Designing a minibinder against acetylornithine deacetylase from Salinigranum rubrum

Target sequence: MIDFLRTLVSTPSVTGEEAAVQEHVVEKFGSLGLAPDVWEPDPDALRDHPGYFETTSYTRVGYEGRPNVAAVRAGAGEGRSLGFSGHVDVVPVDDDEWTYDPWGGEVDDGRLYGRGSADMKGGIAAFVHAVEMLDELGVELAGDLILQTTIEEEDGGVGGVLSALERGYQPDAAVVSEPWEVPNVGIASAGAM

Starting binder: SLKERIIKEGRKKFYETEGKKLKEYASGLDEEALEEFLERLNRKFENALRIILGLPPKINSFN

Computed backbone of the complex, before any changes:
Amino acid sequence: MIDFLRTLVSTPSVTGEEAAVQEHVVEKFGSLGLAPDVWEPDPDALRDHPGYFETTSYTRVGYEGRPNVAAVRAGAGEGRSLGFSGHVDVVPVDDDEWTYDPWGGEVDDGRLYGRGSADMKGGIAAFVHAVEMLDELGVELAGDLILQTTIEEEDGGVGGVLSALERGYQPDAAVVSEPWEVPNVGIASAGAM
Amino acid sequence: SLKERIIKEGRKKFYETEGKKLKEYASGLDEEALEEFLERLNRKFENALRIILGLPPKINSFN
């Protein structure tokens, strides 16, 4: 967990520059024995969805080089599927300072972990670690786990979560890895999308 | 239950292994901030296990 989290936190992923962190996610999902699906959002495929709009980030930089990643851990086939969605895009807060971590990304004063960025990437790392532990224990699940790391959550999730739905990742229940003060957390815990 | 035992042992193993790695990487830093960060990670890990096993997460999901 901590090694993967360090990799995520030390890999910049500001809007438009998400590809590098997603390469690390692809490698990690591969290490779990999964076959990660990597795709860039296609606005032409998305425009028919009632939630579609051109986000500020799309208007500025488009979707080229901004991939989503998803992988499915197969269940036994009799249960409801569960989705985990974590976003990898970060807002360059204040432009004046990085969120720091003690593990050697852009570390300036040796602080333990970065604010916001470490919490978001911490949620991704925690869920992956839970999957690793259950795999090591040989725990079989009745339903599939859909793991996805998305772009564009900071701009409303059109190129991220909506693009994943259009691509066919439609779990029976979903969990979103967001800061615990974000209202979406309560909705996700009730199994709503 | 088996599920609650899995979660309890997972939290314990997290402190014994991942907590040790974090302390090695962050040696000489603010110990209070280190413990706070470690506890936040462990709560996220616990909530992930709970959700995957079909148990309710704690209030303030992922915290």
């Amino acid at each position: 967990m901590i090694d993967f989290l360090r990799t995520l936190v030390s890999t910049p992923s500001v809007t438009g520059e998400e590809a590098a962190v997603q390469e690390h996610v692809v490698e990690k999902f591969g290490s779990l024995g999964l076959a990660p699906d990597v795709w860039e959002p296609d606005p032409d495929a998305l425009r028919d969805h009632p939630g579609y709009f051109e986000t500020t980030s799309y208007t500025r930089v488009g979707y080229e080089g901004r991939p989503n990643v998803a992988a499915v851990r197969a269940g036994a086939g009799e249960g409801r599927s569960l989705g985990f969605s974590g976003h990898v895009d970060v807002v360059p807060v204040d432009d004046d300072e990085w969120t720091y971590d003690p593990w050697g990304g852009e570390v300036d004063d040796g602080r333990l972990y970065g604010r916001g960025s470490a919490d978001m990437k911490g949620g991704i790392a925690a869920f992956v670690h839970a999957v690793e532990m259950l795999d090591e224990l040989g725990v079989e699940l009745a339903g599939d786990l859909i793991l996805q790391t998305t772009i564009e959550e900071e701009d409303g999730g059109v190129g991220g979560v909506l693009s994943a739905l259009e691509r066919g990742y439609q779990p029976d229940a979903a969990v979103v890895s967001e800061p615990w003060e974000v209202p979406n957390v309560g909705i996700a815990s009730a199994g709503a999308m | 239950s088996l599920k609650e035992r899995i979660i309890k042992e997972g939290r314990k193993k997290f402190y014994e292994t991942e907590g040790k790695k974090l302390k090695e990487y962050a040696s000489g830093l603010d110990e209070e901030a280190l413990e706070e960060f470690l506890e936040r990670l462990n709560r996220k890990f616990e909530n992930a296990l709970r959700i995957i096993l079909g148990l309710p997460p704690k209030i303030n999901s992922f915290n």

None of these binders was made or tested; all structures and binding effects are predictions.

1. The first round made binder changes G10S and K13R in helix 1. G10 had grazed target M133, and K13 had formed a salt bridge with target E136. In silico, affinity improved over the starting sequence, and this variant became the parent sequence. In a shifted pose, S10 packed against target M133, and R13 against target M133 and L137. Both larger side chains probably covered more of this nonpolar patch.

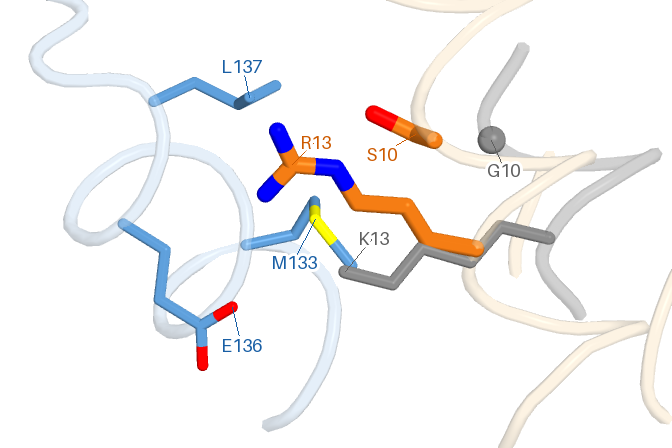
G10S and K13R beside target M133, E136 and L137, with old side chains gray, new ones orange and target residues blue. Each close-up shows one of several predicted models, with close polar atoms joined by dashes; the description keeps to bonds found in a majority of the models.

2. E36R and F37Y lay in helix 2, where E36 had no lasting contact and F37 rested on target P102 and W103. Under these changes, predicted affinity hardly moved, and the parent sequence stayed. R36 remained free, while Y37 moved to target L112 and Y113, apparently trading one ring contact for another.

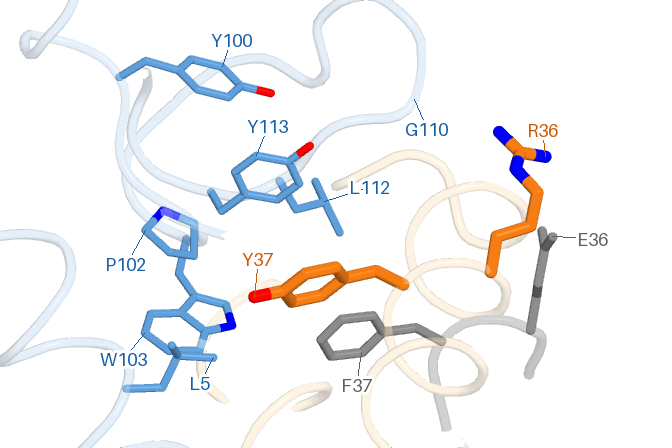
E36R and F37Y near target P102, W103, L112 and Y113.

3. F37M, K44S, F45N and L53M also altered helix 2. F37 had touched target P102 and W103; K44, target D119 and G122; and F45, target H129, A130 and M133. L53 had been peripheral. With these changes, the modelled hold loosened greatly. N45 kept only target H129, S44 met target W180, and both methionines made glancing contacts. Removing two aromatic rings plausibly cost nonpolar burial.

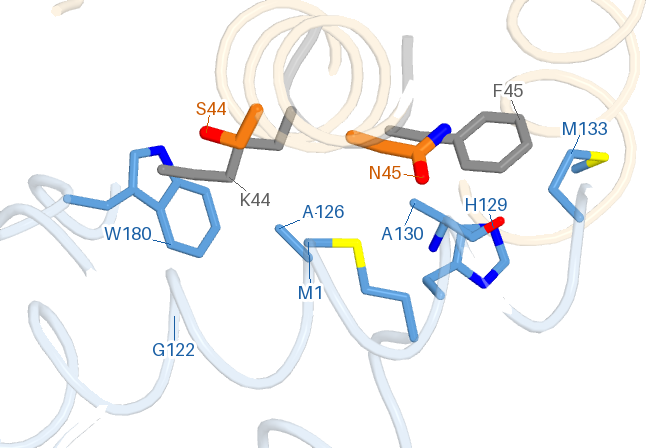
K44S and F45N near target G122, H129, A130, M133 and W180.

4. I6L, A33S and I52T came next. I6 had touched target V139, A33 target Y100, and I52 a pocket of target F127, L134, L141 and L145. So edited, the binder was predicted to bind far less strongly. L6 made only faint contacts, S33 lost its partner, and T52 touched only target F84. Threonine's smaller, polar side chain probably suited the hydrophobic pocket poorly.

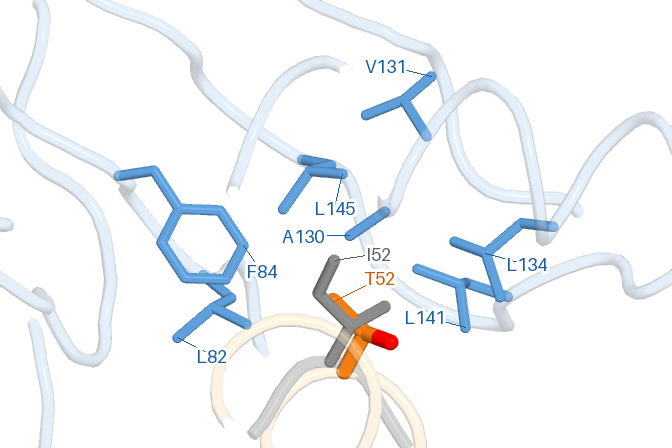
I52T among target F84, L134, L141 and L145.

5. F14W, A48L and I52V replaced residues touching target M1, target F127 and the hydrophobic pocket, respectively. Computed binding showed a large loss relative to the parent sequence. No reliable pose emerged, so crowding at binder positions 14 and 48 and underfilling at 52 remained conjectures.

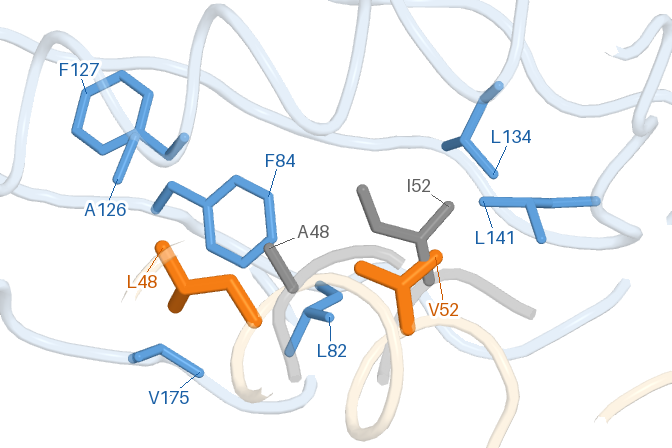
A48L and I52V near target F127, L134 and L141.

6. L49W, I52W and N63L altered the leucine against target A130 and L134, the pocket isoleucine, and the free C-terminus. In silico, affinity declined steeply. The binder could not be placed with confidence; two tryptophans may have been too bulky for this face of the helix.

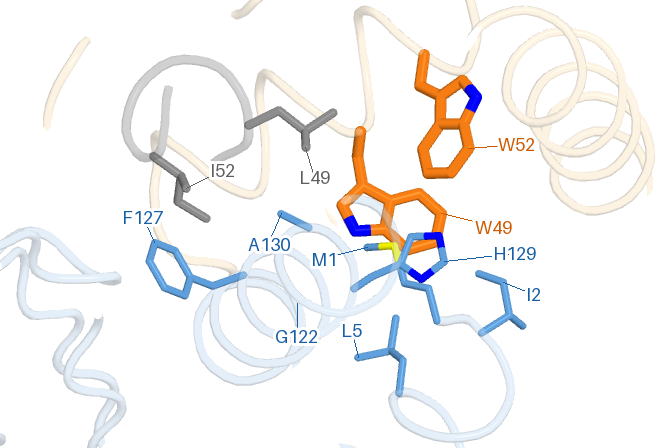
L49W and I52W laid onto the parent sequence's pose, near target F127, H129 and A130.

7. R13E and R40F removed two arginines. R13 had lain against target M133 and L137, and R40 had paired with target D119. Under these changes, predicted affinity fell sharply. E13 still touched target M133 but sat near the like charge of target E136, and F40 met target D119 without a salt bridge. Both changes probably weakened the match to the target's acidic groups.

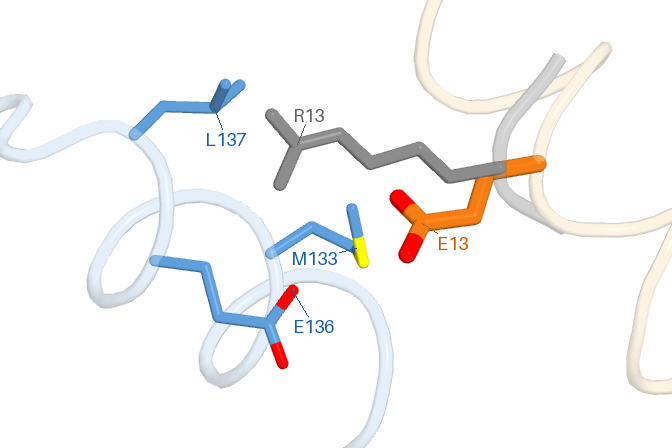
R13E beside target M133, E136 and L137.

8. I51L and F62H changed a contact with target V175 and a free tail residue. The modelled hold was essentially unchanged, and the parent sequence was retained. L51 still met target V175 and H62 stayed unengaged, suggesting that either branched side chain served at binder position 51.

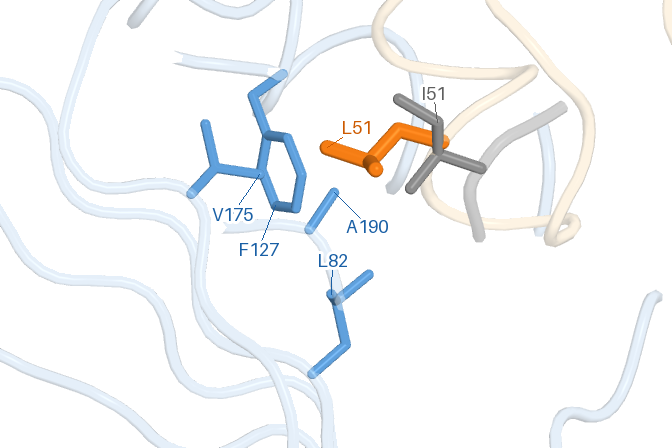
I51L near target L82, F127 and V175.

9. K44E, L49Y and L53P all fell in helix 2. K44 had touched target D119 and G122, L49 target A130 and L134, and L53 only the pocket's rim. The variant was expected to bind much less strongly, and it had no dependable pose. Glutamate may have repelled target D119, tyrosine may have crowded its site, and proline may have disrupted the helix.

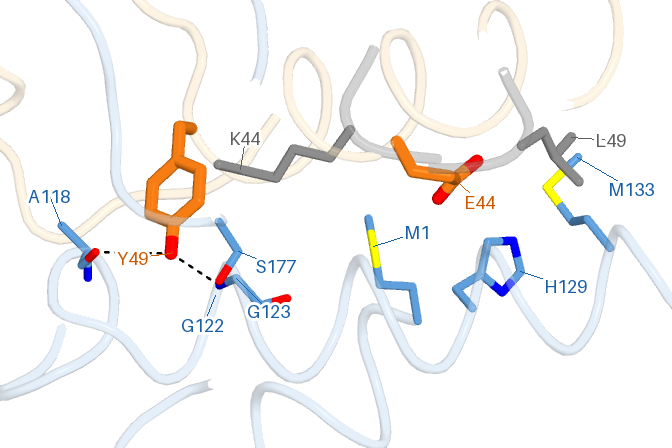
K44E and L49Y near target G122, H129 and M133.

10. T17R, L29A, E36R and K44L were combined. T17 and E36 had lacked stable partners, L29 had touched target Y100 and P102, and K44 target D119 and G122. Computed binding showed a gain, and all four changes entered the parent sequence. In a shifted pose, R17 formed a salt bridge with target E136, and L44 packed against target G122 and W180. A29 brushed target D108, and R36 remained free. The added charge pair and nonpolar packing were plausible contributors, though neither was isolated.

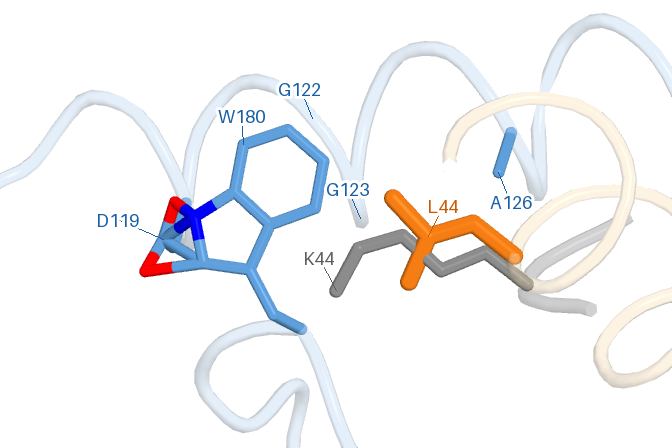
K44L near target D119, G122 and W180.

11. S10I, F14Q, L22E and Y25V rewrote the contact face of helix 1. S10 had touched target M133, F14 target M1, and L22 target I2 and W103. Y25 had lain along target I2, D3 and R6, hydrogen-bonding to that aspartate. In silico, affinity dropped far below the parent sequence's, with no trustworthy pose. The changes probably stripped nonpolar cover from the target's N-terminal region.

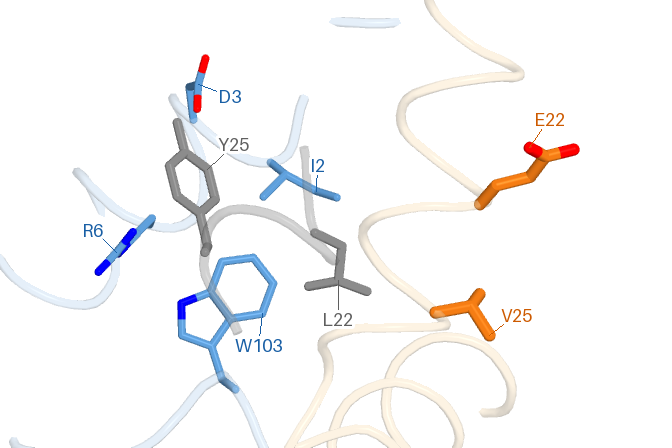
L22E and Y25V laid onto the parent sequence's pose, near target I2, D3, R6 and W103.

12. E18S, A26G, R40E and I52L followed. E18 had hydrogen-bonded to the backbone of target M1 and I2, A26 had been free, R40 had touched target W180, and I52 had filled its pocket. Under these changes, predicted affinity moved steeply downward, and the pose was uncertain. Serine was perhaps too short to keep the backbone bonds, so the loss could not be pinned on the conservative I52L.

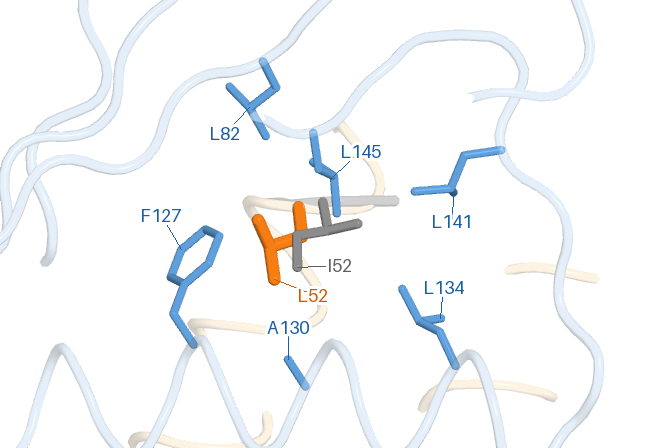
I52L laid onto the parent sequence's pose, among target F127, L134, L141 and L145.

13. K21L, A26R, L38D and L49I were made together. K21 had paired with target D3, A26 had been free, L38 had grazed target I2, and L49 had touched target A130 and L134. The modelled hold loosened severely. L21 lost the salt bridge, R26 and D38 found no partners, and I49 kept its contacts while adding target M133. The missing charge pair was one plausible cause.

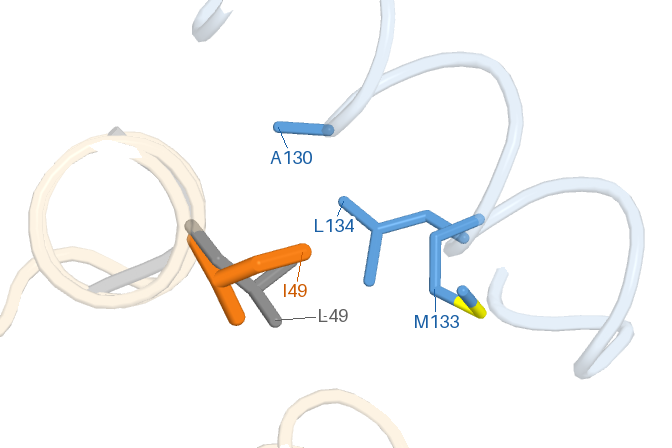
L49I beside target A130, M133 and L134.

14. Among A26R, L41D, L49M and I59V, only the first replaced a free residue. L41 had touched target M1, I2 and W180; L49, target A130 and L134; and I59, target V182. This binder was predicted to bind less strongly. R26 hydrogen-bonded to the backbone of target V107 and M49 kept its packing, but V59 disengaged and D41 retained only target M1. A carboxylate was probably ill suited to that nonpolar site.

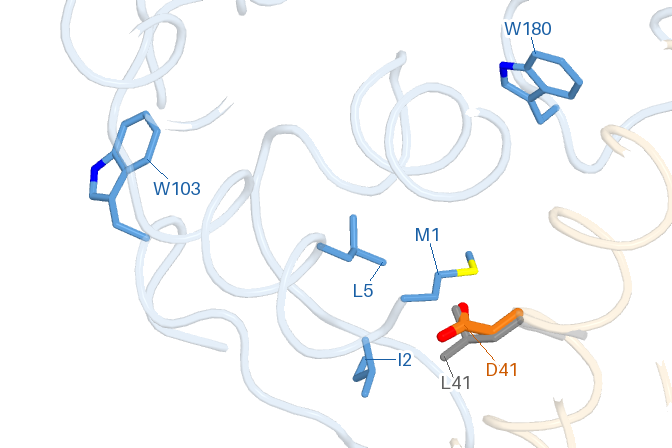
L41D near target M1, I2 and W180.

15. L41F and A48T enlarged two binder residues. L41 had touched target M1, I2 and W180, and A48 target A126 and F127. Computed binding showed a loss. F41 met target M1, L5 and W180, and T48 met target F84 and F127. Binder L44, between them, left target G122 and W180, suggesting that the added bulk disturbed the helix's seating.

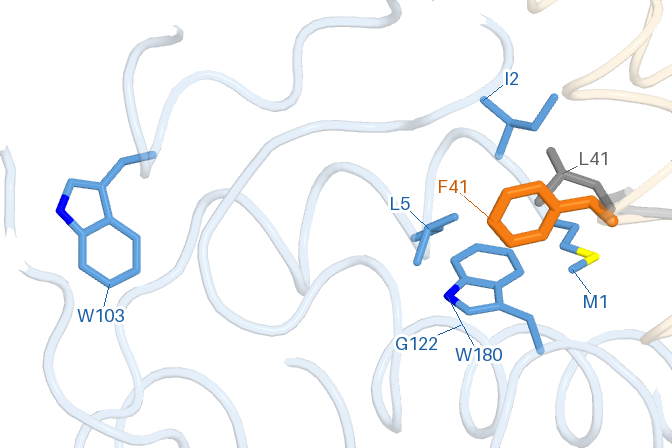
L41F near target M1, I2, L5 and W180.

16. S27P, A48S and P57T changed two free loop residues and the alanine against target A126 and F127. In silico, affinity improved, and this became the parent sequence. S48 kept target F127, while P27 and T57 stayed free. Elsewhere, binder F37 reached target G110 and binder R40 hydrogen-bonded to its backbone, despite approaching the like charge of target R111. The changed residues' own contacts did not explain the gain.

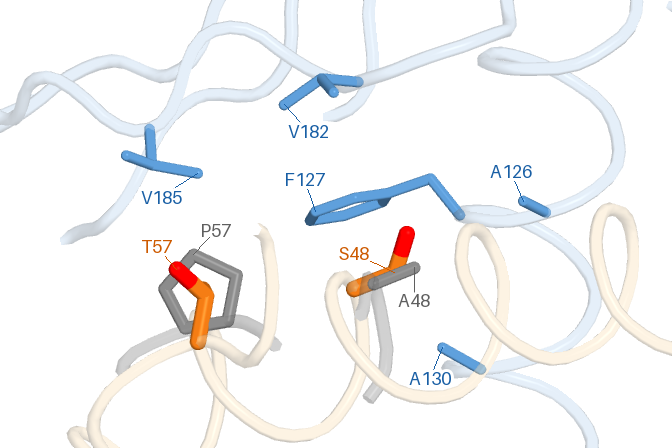
A48S and P57T with target A126, F127, V182 and V185.

17. R17A, A26L, N47F and I52Y replaced the arginine paired with target E136, two residues grazing target W103 and P183, and the pocket isoleucine. Under these changes, predicted affinity fell drastically, and no convincing pose was found. Losing the salt bridge and overfilling the pocket could both have contributed.

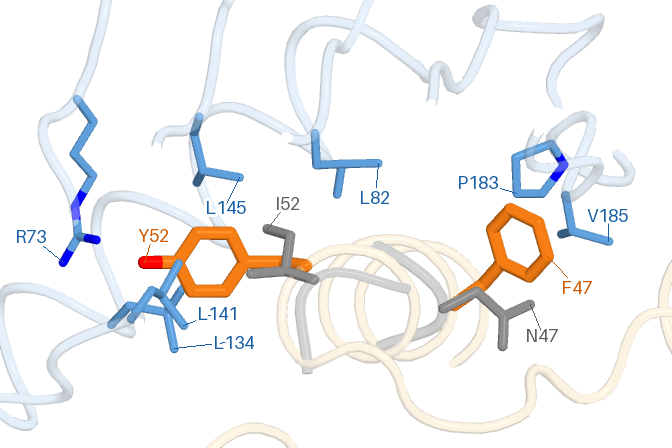
N47F and I52Y laid onto the parent sequence's pose, near target L134, L141, L145 and P183.

The best design came from round 16 and carried G10S, K13R, T17R, S27P, L29A, E36R, K44L, A48S and P57T. Its predicted binding was far better than the starting binder's, with a confidently modelled interface.

Final binder: SLKERIIKESRKRFYEREGKKLKEYAPGADEEALERFLERLNRLFENSLRIILGLPTKINSFN

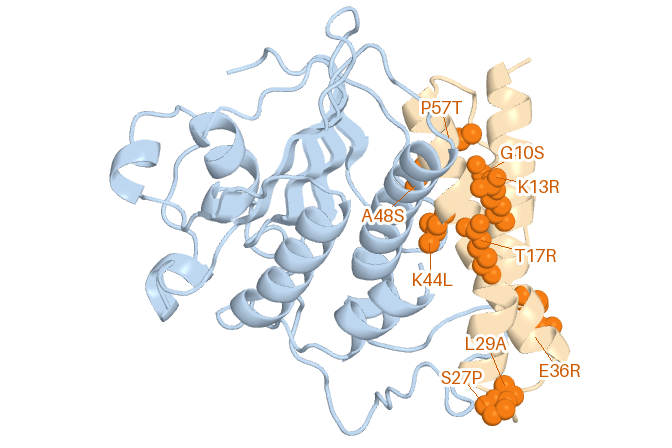
The final complex, with the target pale blue, the binder pale orange and side chains differing from the start as orange spheres.

The predictions favored a hydrophobic face on binder helix 2: an aromatic at 37 against target W103, leucines at 41 and 44 against target W180, F45 and L49 over target A130, and isoleucine or leucine at 51 against target V175. Binder I52 filled the pocket of target F127, L134, L141 and L145, and every variant replacing it fared far worse, though always alongside other changes. Binder position 48 did best with a small side chain, alanine or serine.

Around this core, the predictions favored positive charges facing the target's acids: binder R13 and R17 at target E136, binder K21 at target D3 and, in the final model, binder R36 at target D109. Binder E18 and R40 supplied hydrogen bonds to the target's backbone, while binder F14, L22 and Y25 covered its N-terminal region. The predictions argued against acidic residues at binder positions 13, 41 and 44, extra bulk at 41, 48, 49 and 52, and polar replacements for F14, L22 and F45. Because changes always came in groups, each single-position preference remained an inference.